The target is a VOC domain-containing protein from Gammaproteobacteria.

Target sequence: MIINHISIGTKDVVAAVAFYDAVFETLSIKRSHYIDGIAAAYGDSFEFWIGCPCENSPTNGNGSHVAFNASNTEAVDNFYKVAIENGATCSGKPNLRPEYGEGYYAAYVLDLDGNKIEAVFNQF

Starting minibinder sequence: SETAAEVERRARRLFRQAGSLFSYIANQGLLGEKTLESMREKVDELRDVYRALRERSDNREFRRRAERNLRRFEREYEEYEREFRRRQ

Computed backbone of the complex, before any changes:
């Protein structure tokens, strides 16, 4: 795996943690660390961080997004449903994406801070 | 009751967590009382797993690497603690 860790920003850590706890459960991703009110990590080796930057409001970086692996199409569907139920904005409903190859099934949302995230199951 | 392989796996995981934690806190500018406590707790876990490696692992090269890395994290923690206290 070529990514050691990644971080995204939030203006409201408590709300973001509640959101990601619920959403990542659909992908079998667990919160592995929490620094009260400051940041949370997900993944067994702290691979994904969410927190509030020290000096400035976070930005989501135009053109960036994070795609998480899903185990099957049902996990992608549940990822999307739970994300929307917890306040995410739709950026692409669960569907096959044949432009990305046969069997590419994905959904896209913007989290509570506008960060684009994707769940993908690639059957090919 | 941990086997040598289990303690080595746990040590590798804990050292990866420490690297991610220290890097995240430093690069996001989050040095403070709660984050220093988190760093200190992680160093304590590294000390504990290193003791377990000494007791249960036959892998001398890995134990040497673990010791060097533990000492590095200890030094980094002390430097961050000094920096934070200086700003108080």
């Amino acid at each position: 795996m070529i990514i050691n860790h990644i971080s995204i920003g939030t203006k409201d850590v408590v709300a973001a943690v509640a959101f990601y706890d619920a959403v990542f459960e659909t992908l079998s991703i667990k919160r592995s660390h929490y620094i009260d009110g400051i940041a949370a990590a997900y993944g067994d080796s702290f691979e994904f961080w969410i927190g509030c930057p020290c000096e400035n409001s976070p930005t989501n970086g135009n053109g960036s997004h994070v795609a998480f692996n899903a185990s099957n199409t049902e996990a992608v569907d549940n990822f999307y449903k739970v994300a929307i139920e917890n306040g995410a904005t739709c950026s692409g409903k669960p569907n096959l994406r044949p432009e990305y190859g046969e069997g590419y099934y994905a959904a896209y949302v913007l989290d509570l801070d506008g960060n684009k995230i994707e769940a993908v199951f690639n059957q090919f | 009751s941990e086997t040598a392989a289990e303690v080595e796996r746990r040590a590798r995981r804990l050292f990866r967590q420490a690297g991610s934690l220290f890097s995240y806190i430093a690069n996001q500018g989050l040095l403070g009382e709660k984050t220093l406590e988190s760093m200190r707790e992680k160093v304590d876990e590294l000390r504990d797993v290193y003791r377990a490696l000494r007791e249960r692992s036959d892998n001398r090269e890995f134990r040497r690497r673990a010791e060097r890395n533990l000492r590095r994290f200890e030094r980094e923690y002390e430097e961050y603690e000094r920096e934070f206290r200086r700003r108080q």

All structures and effects on binding described here come from predicting each complex and scoring its interface, not from measurement.

What happens when the binder's arginine 13 is changed to lysine, leucine 21 to phenylalanine, tyrosine 24 to phenylalanine and leucine 30 to tyrosine?

The mutant is inferior by the score, so the starting design remains the parent, the best design so far. In that parent, Arg13 rests against target Asp44, Leu21 against Phe46 and Trp49, Tyr24 against Ser7, Ala39 and Trp49, and Leu30 against Ile38 and Cys54. The mutant cannot be placed reliably on the target, and no single mutation can be blamed.

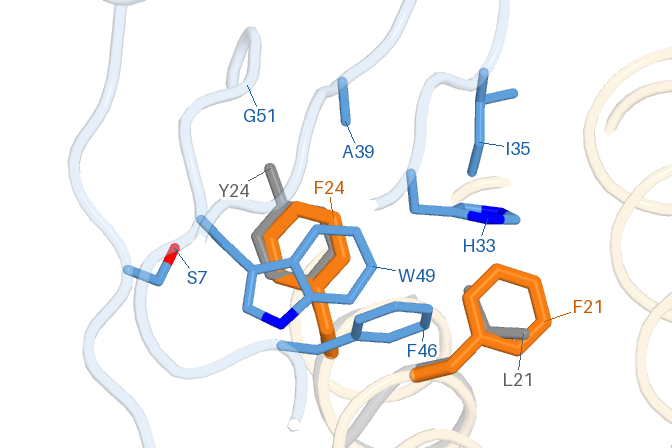
Tyrosine 24 to phenylalanine and leucine 21 to phenylalanine near target Ser7, Ala39, Phe46 and Trp49, with old side chains gray, new ones orange and target residues blue. In every panel, a dashed line is a polar contact in that particular model; only those that persist from model to model count as bonds in the text.

How does the binder fare with arginine 16 to histidine, glutamine 17 to lysine, isoleucine 25 to glutamate and serine 38 to histidine?

This set is computed to be strongly unfavorable and is dropped. The parent's Arg16 hydrogen bonds to target Ser45, its Gln17 to the Asp44 backbone and its Ser38 to His33, while its Ile25 grazes Ile35. Disturbing these bonds together may be why no dependable binding arrangement emerges.

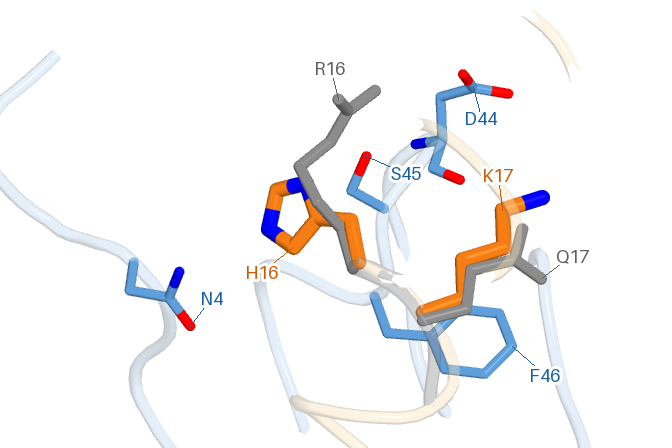
Arginine 16 to histidine and glutamine 17 to lysine, overlaid on the parent's pose beside target Asp44, Ser45 and Phe46.

Does alanine 26 to aspartate make a difference?

It is about neutral by the score and is not kept. This position in the binder's first helix has no lasting contact with the target as either residue, which probably explains why a charge is tolerated.

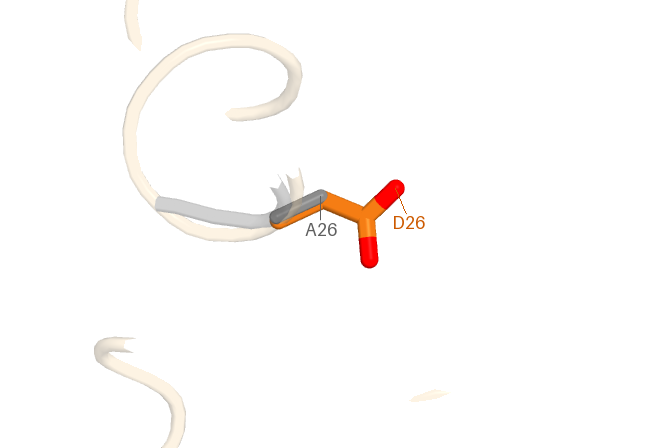
Alanine 26 to aspartate, with no target residue near enough to draw.

What about glutamine 17 to leucine alone?

The mutant is far inferior by the score, and the parent stands. From the binder's first helix, Gln17 lies against target Ser45 and Phe46 and hydrogen bonds to the backbone of Asp44. Leucine is similar in size, but its side chain cannot make that bond. The mutant has no trustworthy placement, suggesting that the amide helps anchor the helix to this target loop.

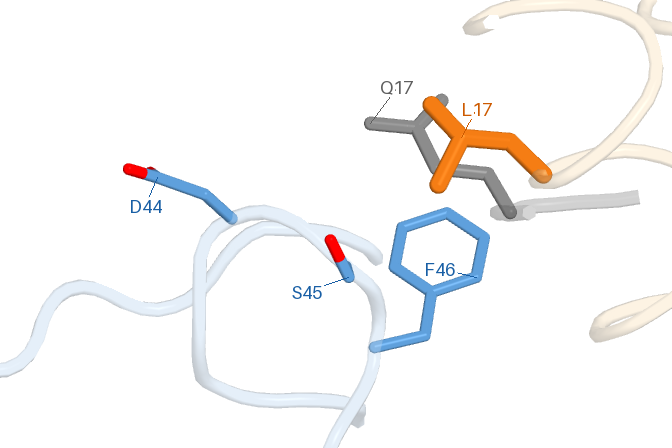
Glutamine 17 to leucine beside target Asp44, Ser45 and Phe46.

What comes of leucine 21 to methionine with asparagine 27 to glycine?

The pair is computed to be favorable, and the mutant becomes the parent. Binder Met21 keeps leucine's contacts with target Phe46 and Trp49 and also reaches His33. Its longer, flexible, sulfur-containing side chain plausibly fits these rings better. Binder position 27, also in the first helix, does not engage the target before or after, but the two mutations' effects are not separated.

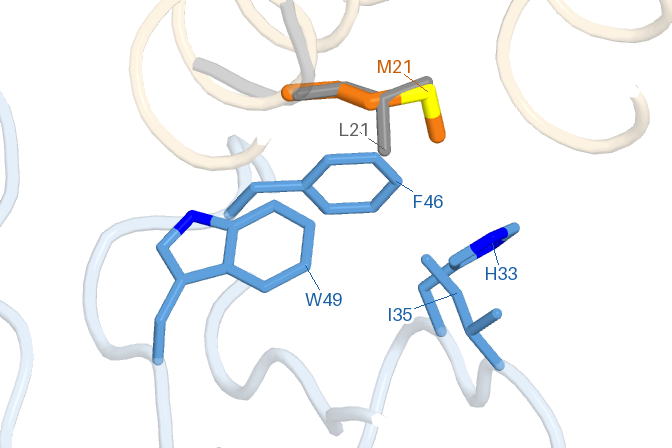
Leucine 21 to methionine among target His33, Ile35, Phe46 and Trp49.

How do serine 1 to glycine, methionine 21 to leucine, glycine 27 to asparagine and glutamine 28 to arginine work together?

By the score, the result is inferior, so none is kept. Binder Arg28 hydrogen bonds to target Ser7 and the Cys52 backbone, where glutamine only brushed Ser7 and Cys54. However, binder Leu21 no longer reaches target His33, and binder Ser20 stops nestling against Phe46. Binder positions 1 and 27 stay off the interface. New hydrogen bonds evidently need not outweigh changes elsewhere.

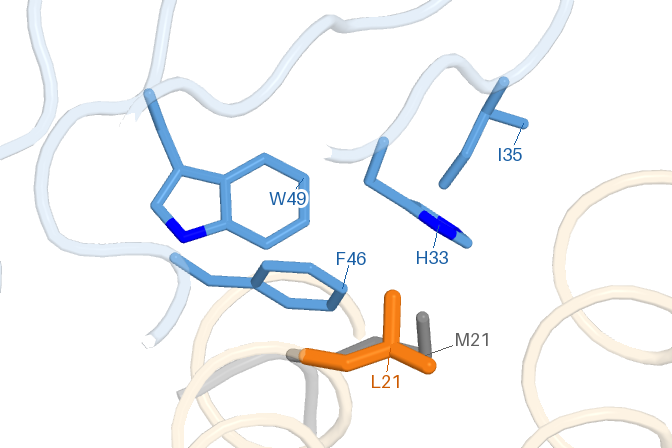
Methionine 21 to leucine among target His33, Ile35, Phe46 and Trp49.

What if glutamine 17 goes to phenylalanine and lysine 42 to isoleucine?

The combination is computed to be highly unfavorable and is discarded. In the parent, both Gln17 and the second helix's Lys42 touch target Phe46. Hydrophobic replacements might seem suited to that ring, but they remove the hydrogen bonding amide and a positive charge. The modelled complex is too uncertain to show which loss matters more.

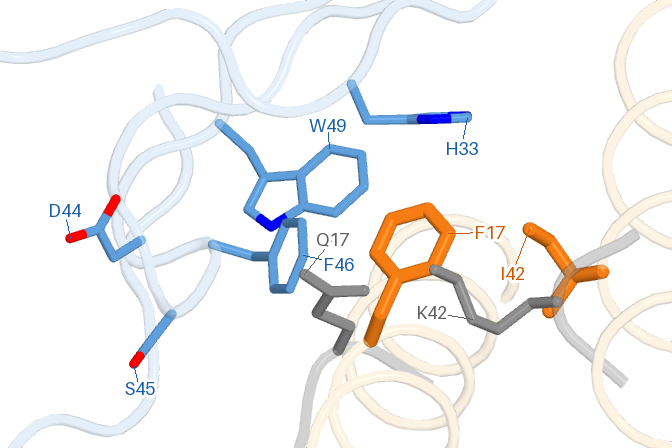
Glutamine 17 to phenylalanine and lysine 42 to isoleucine near target His33, Asp44, Phe46 and Trp49.

And glutamine 17 to valine with lysine 34 to isoleucine?

This mutant is far inferior by the score and is set aside. The parent's Lys34, in the second helix, lies along target Ile38 and holds Asp36 through a salt bridge and a hydrogen bond to its backbone. Neither new side chain can form the polar links of the one it replaces, a likely reason the prediction finds no convincing placement.

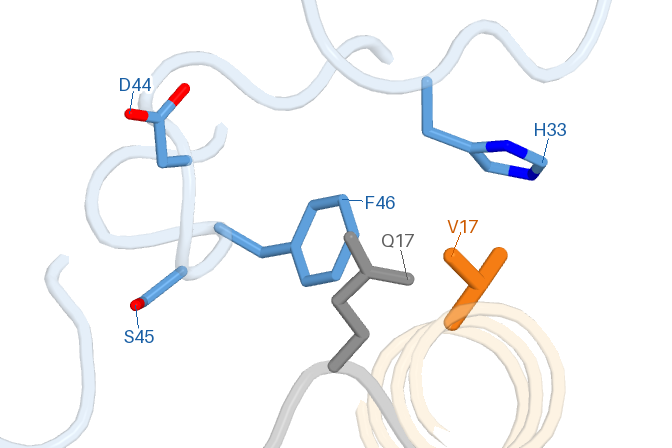
Glutamine 17 to valine near target His33, Asp44, Ser45 and Phe46.

What is the effect of arginine 16 to valine with glutamine 17 to arginine?

It is computed to be unfavorable, leaving the parent unchanged. Binder Arg17 preserves glutamine's contacts and adds a salt bridge to target Asp44. But binder Val16 gives up the hydrogen bond to target Ser45 and only skims Asn4 and Ser45, while binder Ser20 loses its packing against Phe46. The new salt bridge apparently does not make up for these losses.

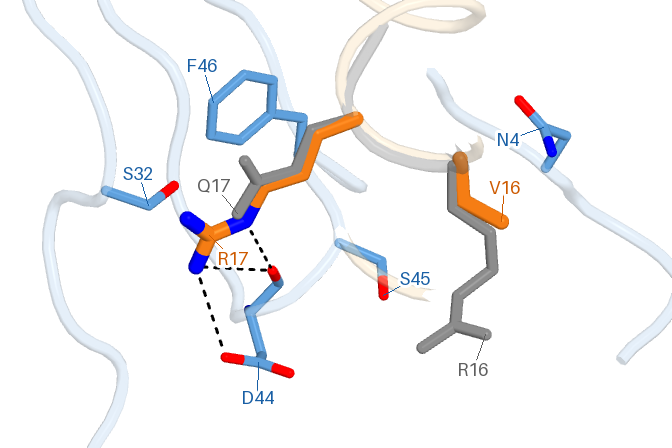
Glutamine 17 to arginine and arginine 16 to valine near target Asn4, Asp44, Ser45 and Phe46.

Does arginine 65 to glutamine change anything?

The mutant is superior by the score and takes over as parent. Position 65 is in the binder's third helix, and neither residue makes a persistent contact with the target, so the contacts do not explain the gain.

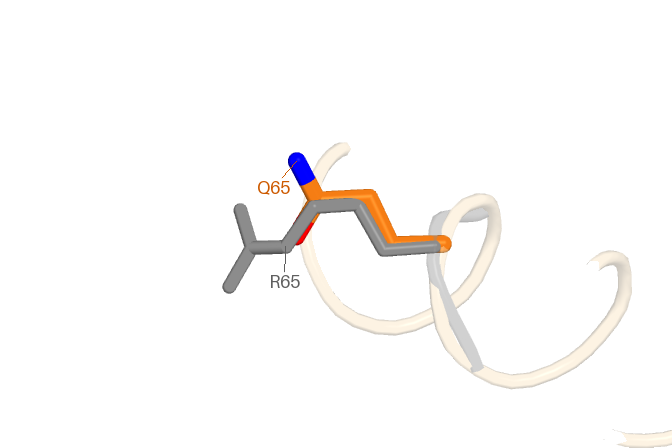
Arginine 65 to glutamine, with no target residue within drawing distance.

What follows from leucine 30 to methionine, serine 38 to alanine, glutamate 61 to arginine and glutamate 78 to arginine?

Together they are computed to be favorable, and all are carried forward. Met30, in the loop after the binder's first helix, meets target Ile38 and Cys54 as leucine did. Binder Ala38 stays against target Ile35 but lacks serine's hydrogen bond to His33, and positions 61 and 78 in the third helix remain outside the interface. Meanwhile, binder Tyr24 gains a hydrogen bond to the backbone of target Gly51. That bond may contribute, though no individual mutation can be credited.

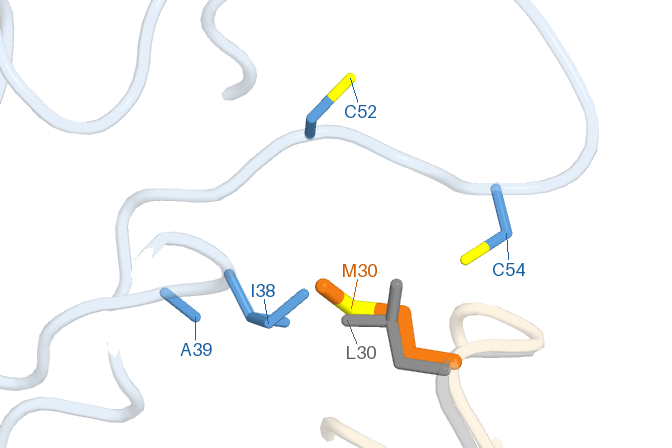
Leucine 30 to methionine beside target Ile38, Ala39, Cys52 and Cys54.

How about asparagine 69 to threonine with arginine 87 to serine?

By the score this mutant is superior, and it becomes the parent. Both positions lie in the binder's third helix, without consistent target contact before or after, so the contacts offer no explanation.

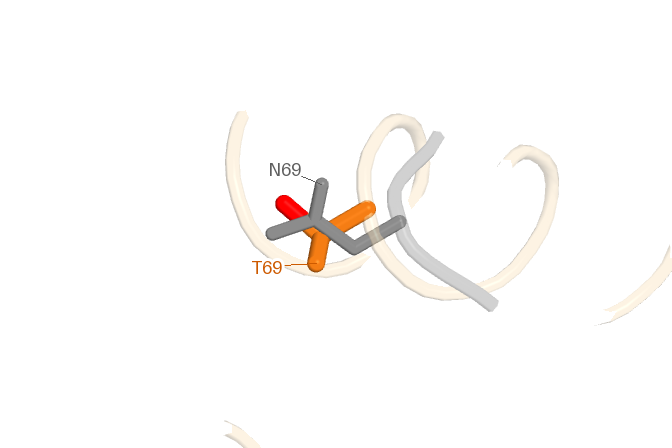
Asparagine 69 to threonine, with no target residue close enough to appear.

What do arginine 13 to tryptophan and methionine 21 to serine do?

They are computed to be very unfavorable and are not retained. Binder Trp13 adds contacts with target Ser32 and Phe46 to the existing one with Asp44. Binder Ser21, however, only grazes target His33, Ile35 and Trp49, where methionine sat against His33, Phe46 and Trp49. Binder Gln17 trades target Asp44 and Ser45 for Ser32 and His33, and binder Arg16 stops leaning on Ser45. Serine probably underfills the aromatic patch, although the bulky tryptophan could also drive the rearrangement.

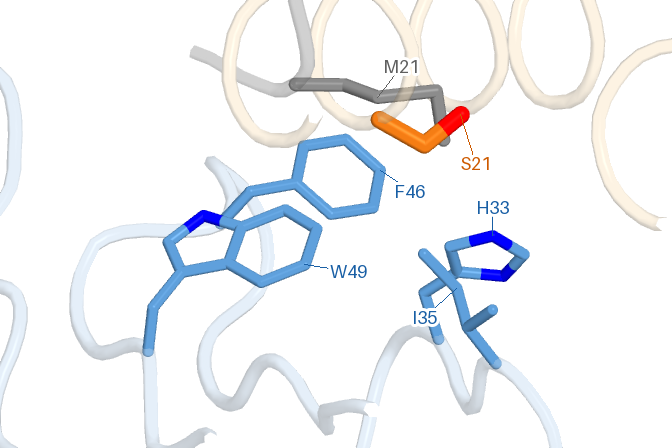
Methionine 21 to serine among target His33, Ile35, Phe46 and Trp49.

Where do arginine 13 to glutamine, glutamine 17 to glutamate, lysine 34 to alanine and threonine 35 to alanine lead?

They give a mutant that is far inferior by the score, so the parent stays. Binder Gln13 and Glu17 both leave target Asp44, which may repel the glutamate, and Glu17 sits against target His33 and Phe46. Binder Ala34 loses the polar links to target Asp36, and Ala35 scarcely reaches target Ile35, where threonine met both Ile35 and Ile38. Binder Ser20 also loses its hydrogen bonds to target Phe46 and Trp49. Closer contact between binder Ile25 and target Ile35 does not appear to compensate.

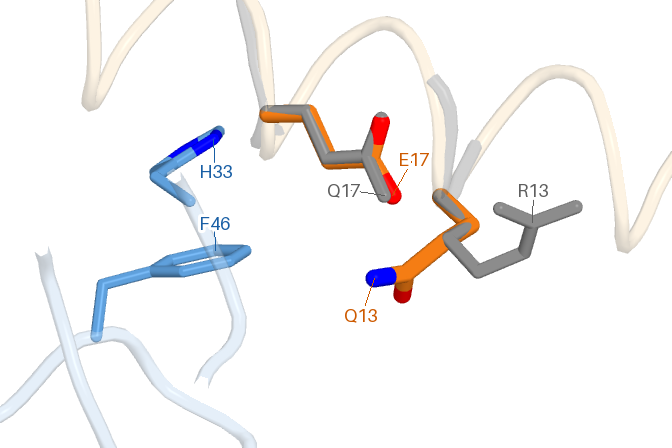
Glutamine 17 to glutamate and arginine 13 to glutamine near target His33 and Phe46, with the parent overlaid on the mutant's pose.

What happens with lysine 42 to asparagine alone?

The mutation is computed to be strongly unfavorable and is rejected. Binder Lys42 lies against target Phe46, whereas the shorter asparagine keeps no regular hold on the target. Binder Gln17 and Met21 pick up target His33 and Ile35, respectively, but binder Arg13 and Arg16 lose their contacts with Asp44 and Ser45. The lysine thus seems to help seat the neighboring helix as well.

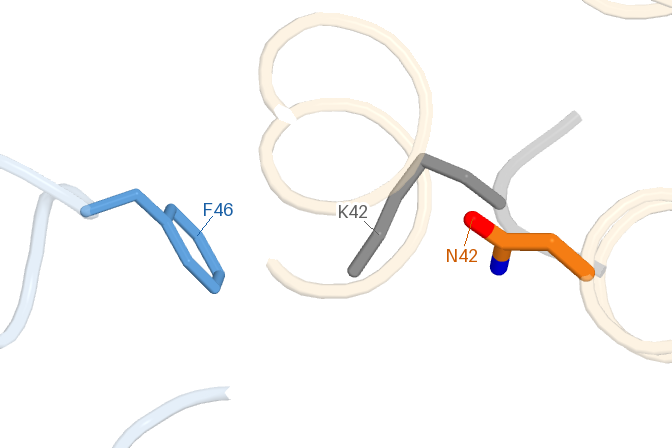
Lysine 42 to asparagine beside target Phe46.

How does serine 23 to threonine with lysine 34 to arginine turn out?

The score marks it as far inferior, and neither mutation is kept. Binder Thr23 loses serine's faint contact with target His5, while binder Arg34 keeps target Ile38 but loses the links to Asp36. The binder shifts, with its Arg13 and Gln17 losing contacts to target Asp44 and its Arg16 no longer resting on Ser45. New contacts from binder Gln17 to target Ser32 and binder Met21 to target Ile35 seem a poor exchange.

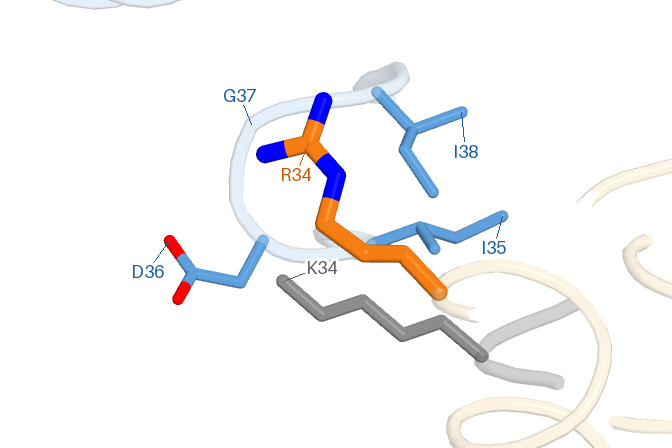
Lysine 34 to arginine near target Ile35, Asp36, Gly37 and Ile38.

What if lysine 34 to arginine is paired with isoleucine 25 to threonine?

This pairing is computed to be unfavorable, and the parent is retained. Here binder Arg34 keeps all of lysine's contacts, so arginine can engage target Asp36. The losses are in packing: binder Thr25 no longer brushes target Ile35, binder Met30 leaves Ile38, and binder Thr35 leaves both isoleucines. Poorer coverage of this hydrophobic patch is a plausible cause, and either mutation could be responsible.

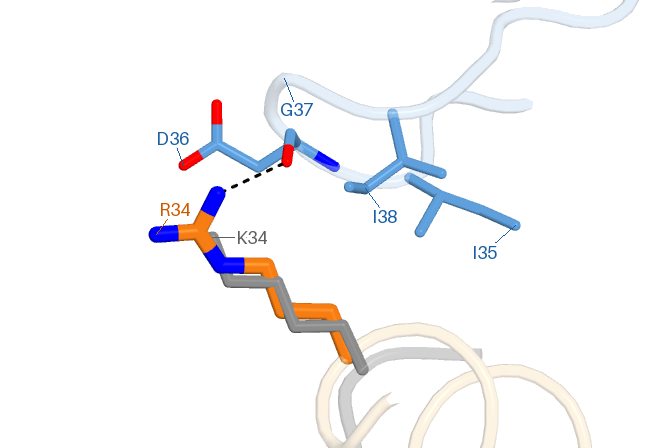
Lysine 34 to arginine alongside target Ile35, Asp36, Gly37 and Ile38.

What does lysine 42 to glutamate do?

It makes the mutant far inferior by the score and is not adopted. Binder Glu42 loses target Phe46 and only just reaches His33. The binder moves, its Gln17 and Met21 gaining target His33 and Ile35 as its Arg13 and Arg16 release Asp44 and Ser45. Because neutral asparagine causes similar losses, the absence of lysine's long, positive side chain is a likelier cause than the negative charge alone.

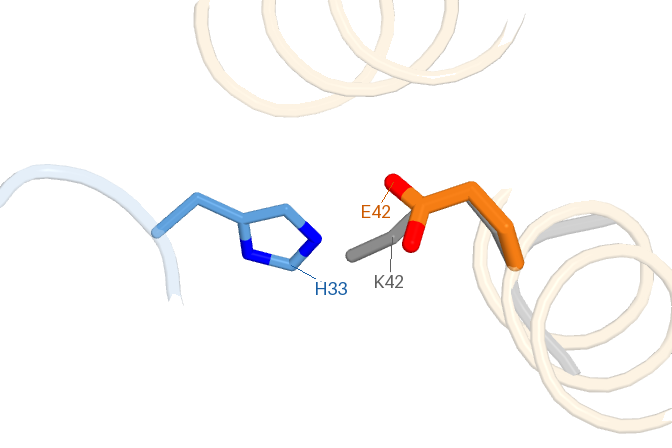
Lysine 42 to glutamate near target His33, with the parent overlaid on the mutant's pose.

Which design is best overall?

It is the last parent, far superior to the start by the score and with a confidently predicted interface. It carries leucine 21 to methionine, asparagine 27 to glycine, leucine 30 to methionine, serine 38 to alanine, glutamate 61 to arginine, arginine 65 to glutamine, asparagine 69 to threonine, glutamate 78 to arginine and arginine 87 to serine.

Final sequence: SETAAEVERRARRLFRQAGSMFSYIAGQGMLGEKTLEAMREKVDELRDVYRALRERSDNRRFRRQAERTLRRFEREYREYEREFRRSQ

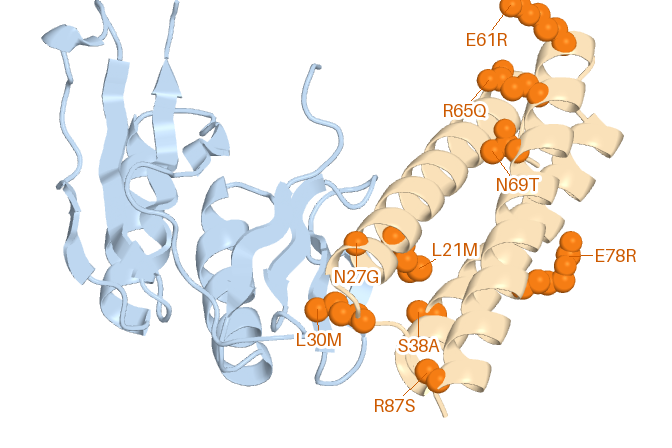
The whole final complex, with the target pale blue, the binder pale orange and side chains that differ from the start as orange spheres.

What does this target want from a binder?

The predictions favor a first helix that grips the target loop from Asp44 to Phe46 through polar side chains: Arg13, Arg16, Gln17 and Ser20. Beside these, they favor a flexible hydrophobic residue, Met21, against target His33, Phe46 and Trp49, and an aromatic one, Tyr24, that covers target Ser7, Ala39 and Trp49 and hydrogen bonds to the Gly51 backbone. In the final model, binder Gln28 also hydrogen bonds to target Ser7, and binder Met30 lies against target Ile38, Gly51 and Cys52.

In the second helix, the predictions favor long, positive side chains, with Lys34 at target Asp36 and Lys42 at target Phe46, while the small Thr35 and Ala38 cover the patch formed by target Ile35 and Ile38. Third-helix mutations can help too, for reasons the contacts do not reveal.

The clearest things to avoid in the binder are leucine at 17 and asparagine or glutamate at 42, each computed to be very unfavorable alone. Every combination that replaces Arg13, Arg16, Gln17, Met21 or Lys34 also falls short, though the blame there cannot be assigned singly. Above all, the predictions favor keeping the hold on target Asp44, Ser45 and Phe46 over trading it for new contacts nearby.